A histidine, set between a leucine and a phenylalanine on a helix, marks this site on MESH1 (guanosine-3',5'-bis(diphosphate) 3'-pyrophosphohydrolase). The binder is a nanobody, numbered sequentially along its chain. All structures and outcomes here are model predictions, untested by experiment.

Target: MGSEVAQVLEAADFAARKHRWQRRKDPEETPYINHPIGVARILTREAGITDIVVLQAALLHDTVEDTNTTLDEVELHFGAQVRHLVEEVTDDKTLPKLERKRLQVEQAPNSSLGAKLVKLADKLYNLRDLNRSTPKGWSEHRVQEYFQWAAQVVRGLQGTNQQLEEALKKLFEDRGLTL

Starting nanobody: QVQLQESGGGLVAAGGSLRLSCAASGNDFEDYAMGWYRQAPGKERELVASIISPVNINYADSVKGRFTISRDNAKNTVYLAMASLKPEDTAVYYCAAADIDTEYGRRPPKPPKIYWGQGTQVTVSS

Predicted complex (target, then binder):
Amino acid sequence: MGSEVAQVLEAADFAARKHRWQRRKDPEETPYINHPIGVARILTREAGITDIVVLQAALLHDTVEDTNTTLDEVELHFGAQVRHLVEEVTDDKTLPKLERKRLQVEQAPNSSLGAKLVKLADKLYNLRDLNRSTPKGWSEHRVQEYFQWAAQVVRGLQGTNQQLEEALKKLFEDRGLTL
Amino acid sequence: QVQLQESGGGLVAAGGSLRLSCAASGNDFEDYAMGWYRQAPGKERELVASIISPVNINYADSVKGRFTISRDNAKNTVYLAMASLKPEDTAVYYCAAADIDTEYGRRPPKPPKIYWGQGTQVTVSS
Repeated sequence: MGSEVAQVLEAADFAARKHRWQRRKDPEETPYINHPIGVARILTREAGITDIVVLQAALLHDTVEDTNTTLDEVELHFGAQVRHLVEEVTDDKTLPKLERKRLQVEQAPNSSLGAKLVKLADKLYNLRDLNRSTPKGWSEHRVQEYFQWAAQVVRGLQGTNQQLEEALKKLFEDRGLTL
Repeated sequence: QVQLQESGGGLVAAGGSLRLSCAASGNDFEDYAMGWYRQAPGKERELVASIISPVNINYADSVKGRFTISRDNAKNTVYLAMASLKPEDTAVYYCAAADIDTEYGRRPPKPPKIYWGQGTQVTVSS
């Protein structure tokens, strides 16, 4: 019991240190760490998820993709299960952006349950962020394109968590999209 | 910046016990996540156990309840106590260390590096 709290805090501290120089794209340049914390909070508060492997993966989900963190480093610190989930939710940055987005759509249905949960919470966080504040340099057309792509990804994640899926459905319907 | 030396391997009968030790040289042992990996012939190296602190420990499912990892920061040493050994535990066991980034608000973090020991053979006879 007490060790689970320490394990979650260890992942949060690790992510905070790895993301310490990074900012979100909103006009206020919110510290990047708010994103992985917010994704984990969606999982606990809205989806009822208490699995610490899933929560650690949510906290770490952008460390390999967006920092110099390696999967081997994640494994040594947090174990093989967390490493495997982070790997499932990490894009291959050697590929062009359009290819990475296409692969997220293709791979979504075959993701593990834990990876589907992290992906759903990640999309929910990002779509809510887009509704609150348009990123620097984005047009409304680009925002709508992002929602359209996210809907394609989420369709492949259905059947995973009713609460997350209902929240996402509402966001998509407000933009004229159906799952 | 850290050198790792394993010891304590050997031949043991199934059901027996062994205790591996890994001595670390270099500064700031407390700042490392430590772990044990193993590699059986023809297989990929796999994590057996890792430890940051007494409350941050991970085990492979195959060893839970049989193996115990611990560390003694005063002696710069990490241990793997292995009990109820099975023939499938036969492997070369490697000690590993990764620096825990402790910098706040400073220059970009150092590139991550994992340090490896030379390995110690564990053979469990039927």

At the start, the nanobody's CDR2 lies against the target's first helix and its L76 to G79 stretch. CDR3 reaches target R17 to W21 and N68 to H77, while framework Y37 hydrogen-bonds to target E75. Each mutant carries swaps in the nanobody, is built on the best design so far and is compared with it.

What do the CDR3 swaps D99E, D101Y and R107Y do?

Prediction: The mutant underperforms badly in silico and is dropped. D101 had a salt bridge with target R20, which tyrosine cannot form, while D99 and R107 only grazed the target. The lost charge pair may matter, but the mutant has no reliable pose to assign blame from.

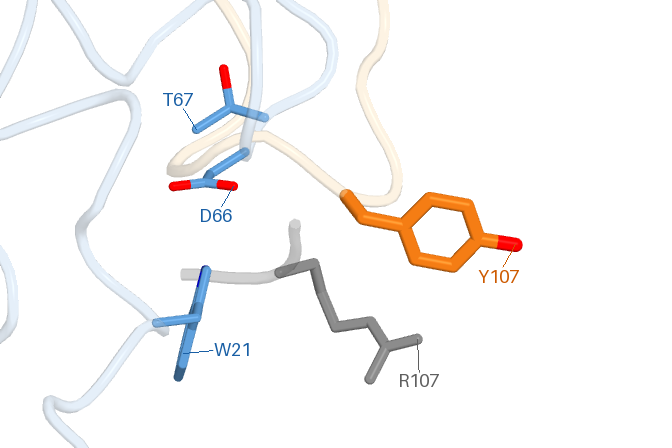
R107Y, laid onto the earlier pose near target W21, D66 and T67, with the old side chain gray, the new one orange and target residues blue. The close-ups each come from a single predicted structure, whose polar contacts are dashed; a bond that most other predictions lack is treated as absent in the text.

How does N56L in CDR2 fare?

Prediction: The modelled interface improves. Leucine keeps asparagine's packing on target Q7 and E10 and adds A6, while the backbone of neighboring V55 gains a hydrogen bond to target S3. A nonpolar side chain probably suits the alanine and the carbon stems of the polar residues on this helix. N56L is carried forward.

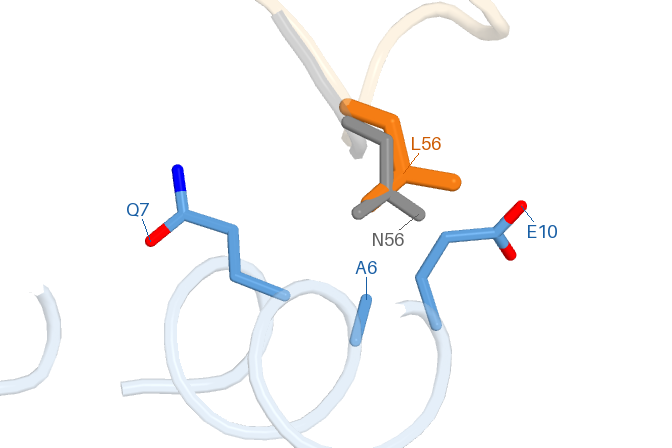
N56L beside target A6, Q7 and E10.

What follows from I100P, P112D and I114N in CDR3?

Prediction: The trio is predicted to be very harmful and is not kept. Proline loses I100's packing on target H77. D112 trades contact with target N68 for a salt bridge to K18, but sits near the like charge of E73. N114 adds a hydrogen bond to the backbone of target D72. Lost packing and repulsion may outweigh the new bonds.

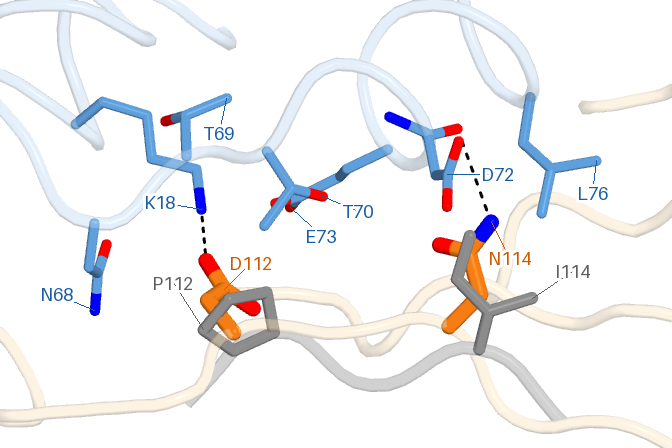
P112D and I114N among target K18, N68, D72 and E73.

What about N58F in CDR2 with A96I in CDR3?

Prediction: The modelled interface deteriorates sharply, so both are discarded. Position 58 shifts from target F78 and G79 to Q7, H77 and F78. I96 rests on target L76, which alanine only brushed, and nanobody A33 now meets it too. The added packing does not explain the decline.

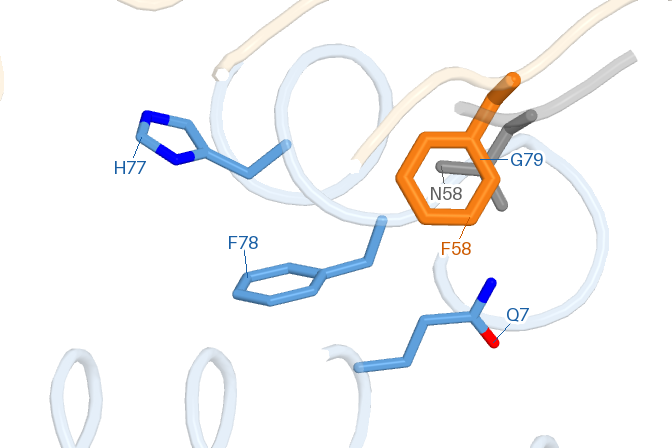
N58F with target Q7, H77, F78 and G79.

How do L56V in CDR2 and A98I in CDR3 compare?

Prediction: This mutant underperforms in silico and is set aside. The shorter valine no longer packs on target Q7, while I98 spreads from target L76 onto E73 and H77. Nanobody A33 loses target H77 and Y37 loses packing on E75, though I57 gains a backbone bond to Q7. Extra bulk at 98 may unseat the binder, but either swap could be responsible.

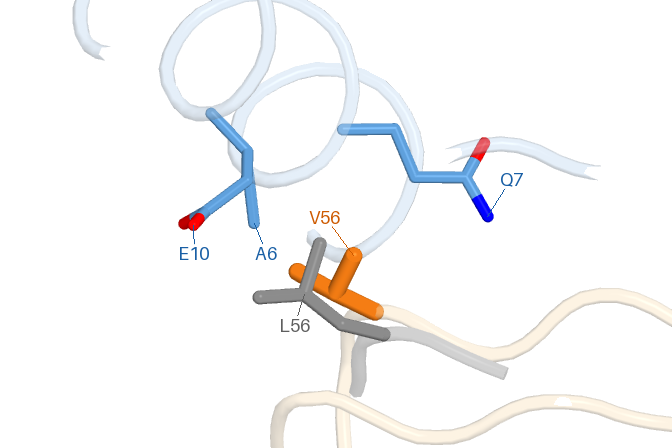
L56V against target A6, Q7 and E10.

What happens with N58D in CDR2 plus A96V and P112L in CDR3?

Prediction: The set is predicted to be strongly deleterious and is left behind. D58 keeps target G79 but loses F78, V96 still only skims L76, and L112 moves from N68 to E73. Nanobody L47 loses target G79, and V55 its bond to S3. These losses may count for more than the packing CDR3 gains on target W21 and E73.

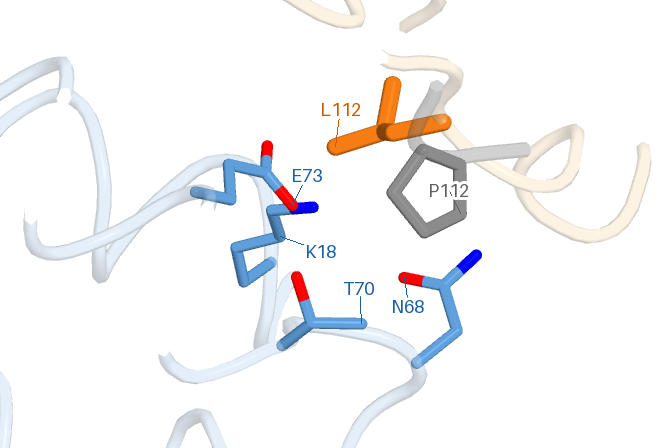
P112L near target K18, N68, T70 and E73.

What comes of V55L in CDR2 and Y104N in CDR3?

Prediction: The pair outperforms the best design so far in silico, and both swaps are kept. L55 retains the backbone bond to target S3 and adds packing on A6, plausibly a good match of nonpolar groups. N104 gives up tyrosine's hydrogen bond to target D13 and packing on R17, and merely brushes W21. The tyrosine's contacts thus look dispensable, although neither swap can claim the gain alone.

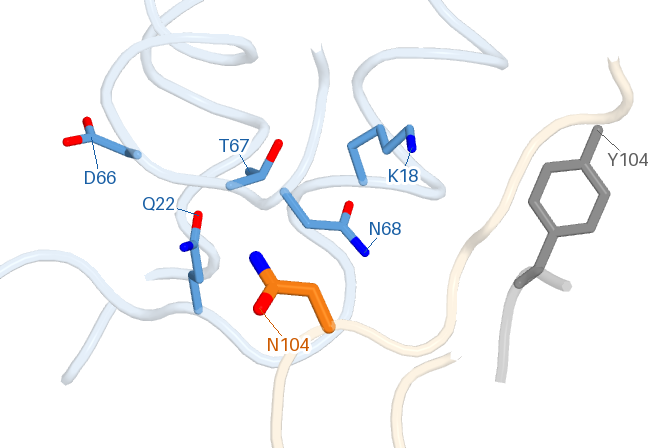
Y104N, with the old binder laid onto the new pose, near target K18, D66, T67 and N68.

Do D101P, P112T and I114M in CDR3 change anything?

Prediction: Together they are predicted to be neutral, and the best design so far stands. D101, by now hydrogen-bonded to target N68, gives way to a proline resting on K18. T112 leaves target N68 to hydrogen-bond with K18 and E73, and M114 reaches L76 as well as D72. Gains and losses may simply cancel.

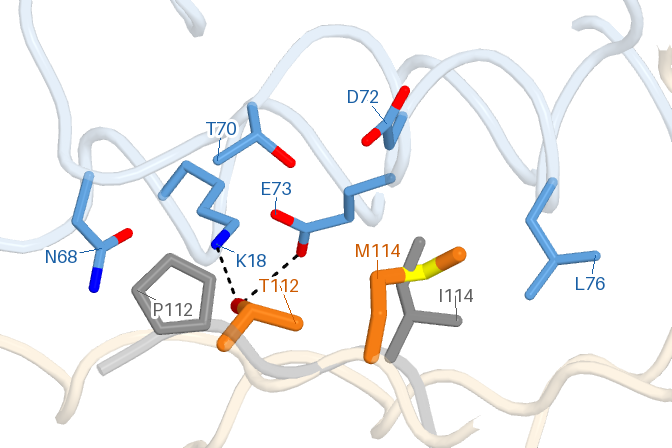
P112T and I114M with target K18, N68, D72, E73 and L76.

Where do L56Y and N58S in CDR2, with I114N in CDR3, lead?

Prediction: The mutant underperforms by a wide margin in silico and is rejected. L56 had packed on target A6, Q7 and E10, N58 on G79, and I114 on D72. No dependable pose emerges, so it is only a guess that tyrosine is too bulky for leucine's place.

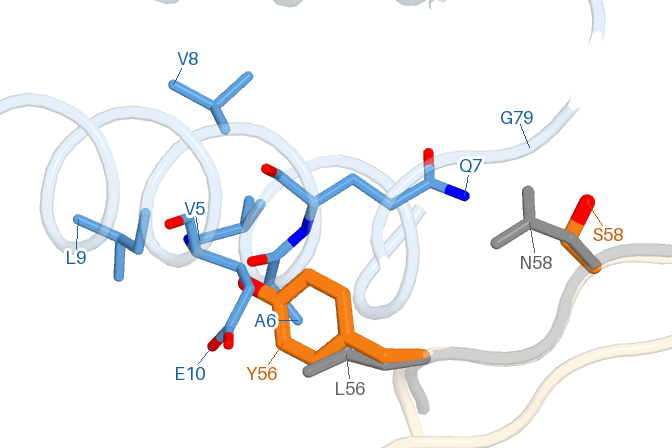
L56Y and N58S, laid onto the earlier pose near target A6, Q7, E10 and G79.

What is the effect of N58G in CDR2 with D101S and R106Q in CDR3?

Prediction: The modelled interface deteriorates greatly, and none is retained. Glycine loses target G79, and S101 gives up the bond to N68, only grazing R17. Q106 adds just a faint touch on target W21. Nanobody S50 also loses its bond to target L76, and L55 its packing on A6, suggesting that CDR2 loosens as a whole.

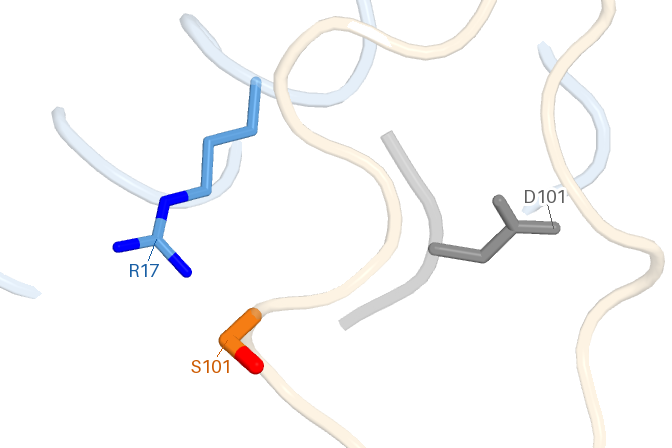
D101S near target R17, with the old binder laid onto the new pose.

How do I52L in CDR2 and T102D in CDR3 turn out?

Prediction: They are predicted to be harmful and are not adopted. Leucine packs on target E10 and H77, as isoleucine did. T102 lightly touched target R17 and R20, yet aspartate makes no lasting contact, despite its complementary charge. These small differences leave the decline largely unexplained.

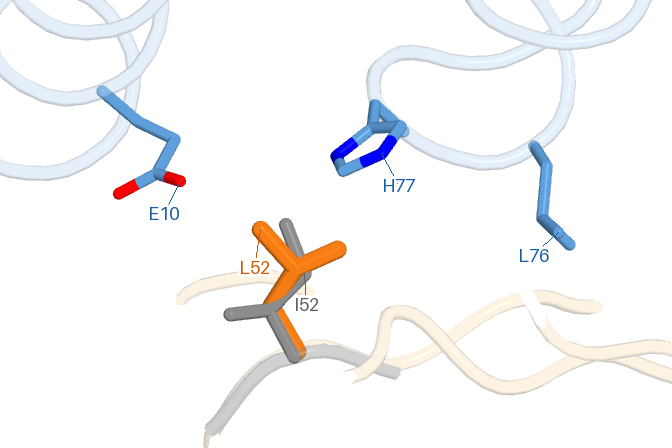
I52L beside target E10, L76 and H77.

What do L55I, L56F and N58D do to CDR2?

Prediction: This combination is predicted to be highly deleterious and is abandoned. The original residues met target S3, A6, Q7, E10 and G79, but the mutant cannot be placed with confidence. Altered branching at 55, a ring at 56 or a negative charge at 58 could each disturb the fit.

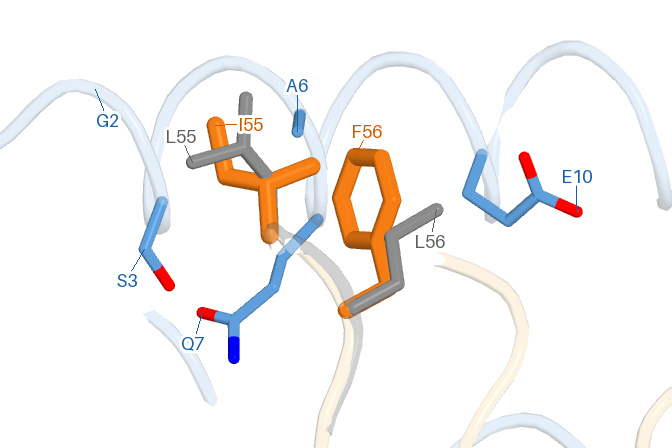
L56F and L55I, laid onto the earlier pose along target S3, A6, Q7 and E10.

What results from G105S, P109G and P112A in CDR3?

Prediction: The trio is predicted to be beneficial and is carried forward. Where glycine only grazed target W21, S105 packs on K18 and hydrogen-bonds to its backbone. A112 replaces proline's packing on target N68 with a bond between the backbones. Position 109 has no stable contact before or after. Nanobody I100 gains packing on target K18, and N104 a backbone bond to N68. Removing the rigid prolines may let the loop settle, though credit cannot be divided.

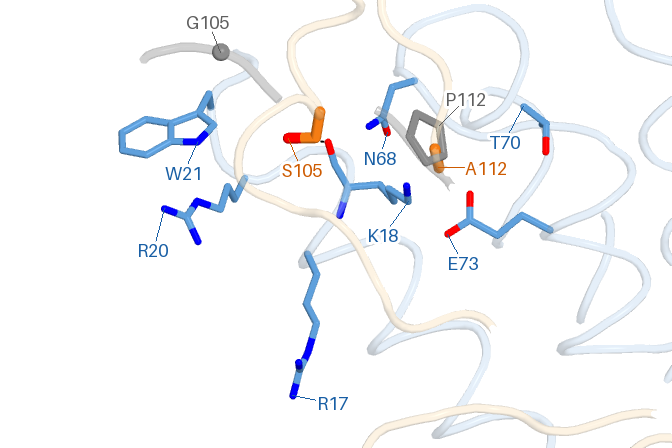
P112A and G105S among target K18, W21, N68 and E73.

How does I52S in CDR2 perform?

Prediction: The modelled interface deteriorates, so isoleucine stays. Serine hydrogen-bonds to the backbone of target H77 but loses the packing on E10 and H77. Nanobody L56 also leaves target A6 and picks up F78. A small polar group probably cannot make up for the space isoleucine fills.

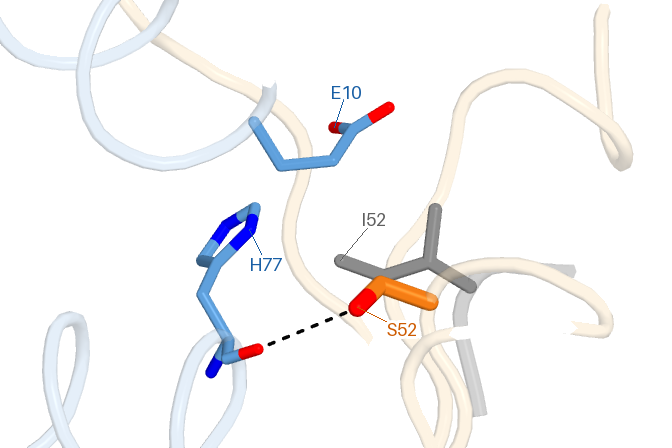
I52S with target E10 and H77.

What about A33V in CDR1 with A98V in CDR3?

Prediction: The pair is predicted to be severely harmful and is not kept. V33 adds target L76 to its contact with H77, and V98 packs on E73 and L76, where alanine only skimmed L76 and H77. Nanobody N58 gains a bond to the backbone of target H77, but I52 loses H77, L55 loses A6, and A96 loses L76. The valines may prop the binder away from these partners.

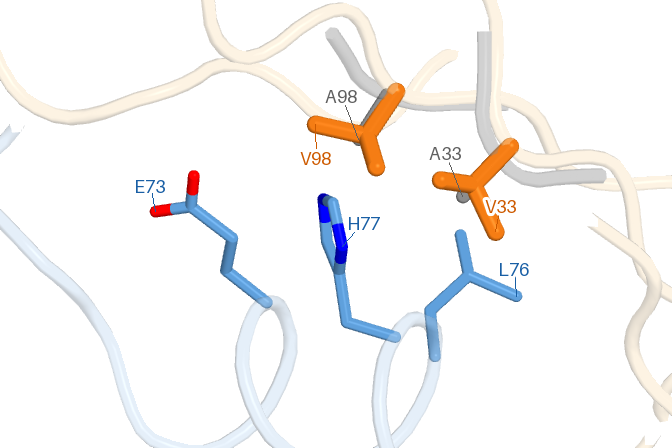
A33V and A98V facing target E73, L76 and H77.

The best design overall carries V55L, N56L, Y104N, G105S, P109G and P112A. It far outperforms the start in silico, with a confidently modelled interface.

Final nanobody: QVQLQESGGGLVAAGGSLRLSCAASGNDFEDYAMGWYRQAPGKERELVASIISPLLINYADSVKGRFTISRDNAKNTVYLAMASLKPEDTAVYYCAAADIDTENSRRPGKPAKIYWGQGTQVTVSS

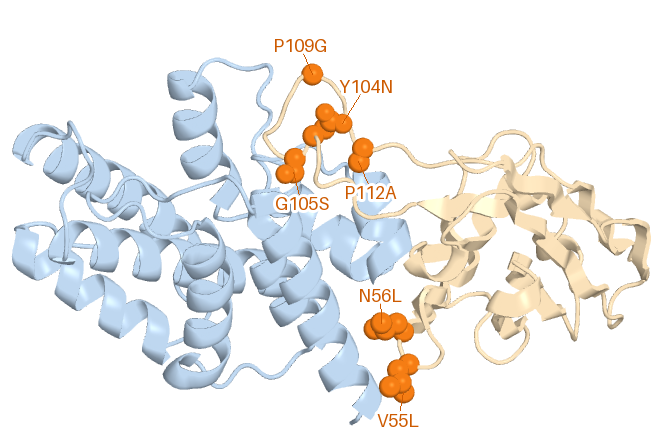
The final complex, with the target pale blue, the binder pale orange and side chains that differ from the start as orange spheres.

For this target, the predictions favor aliphatic side chains in CDR2: isoleucine at 52 against target E10 and H77, and leucines at 55 and 56 along the first helix. Single swaps support the choices at 52 and 56. Around target E75 to G79, the favored design keeps nanobody Y37 and S50 for hydrogen bonds, L47 and N58 for packing, and small alanines at 33, 96 and 98.

In CDR3, the predictions favor small residues at 105 and 112 that hydrogen-bond to the backbone of target K18 and N68. They accompany nanobody I100 on target F14, R17 and K18, T102 on R17 and R20, N104 on N68, R106 on W21, and I114 on D72.

The predictions argue against serine at 52 and, on evidence from combined swaps only, against enlarging the alanines at 33, 96 and 98, replacing N58, or putting an aromatic ring at 56. Added contacts appear to be a poor bargain here when they displace existing ones.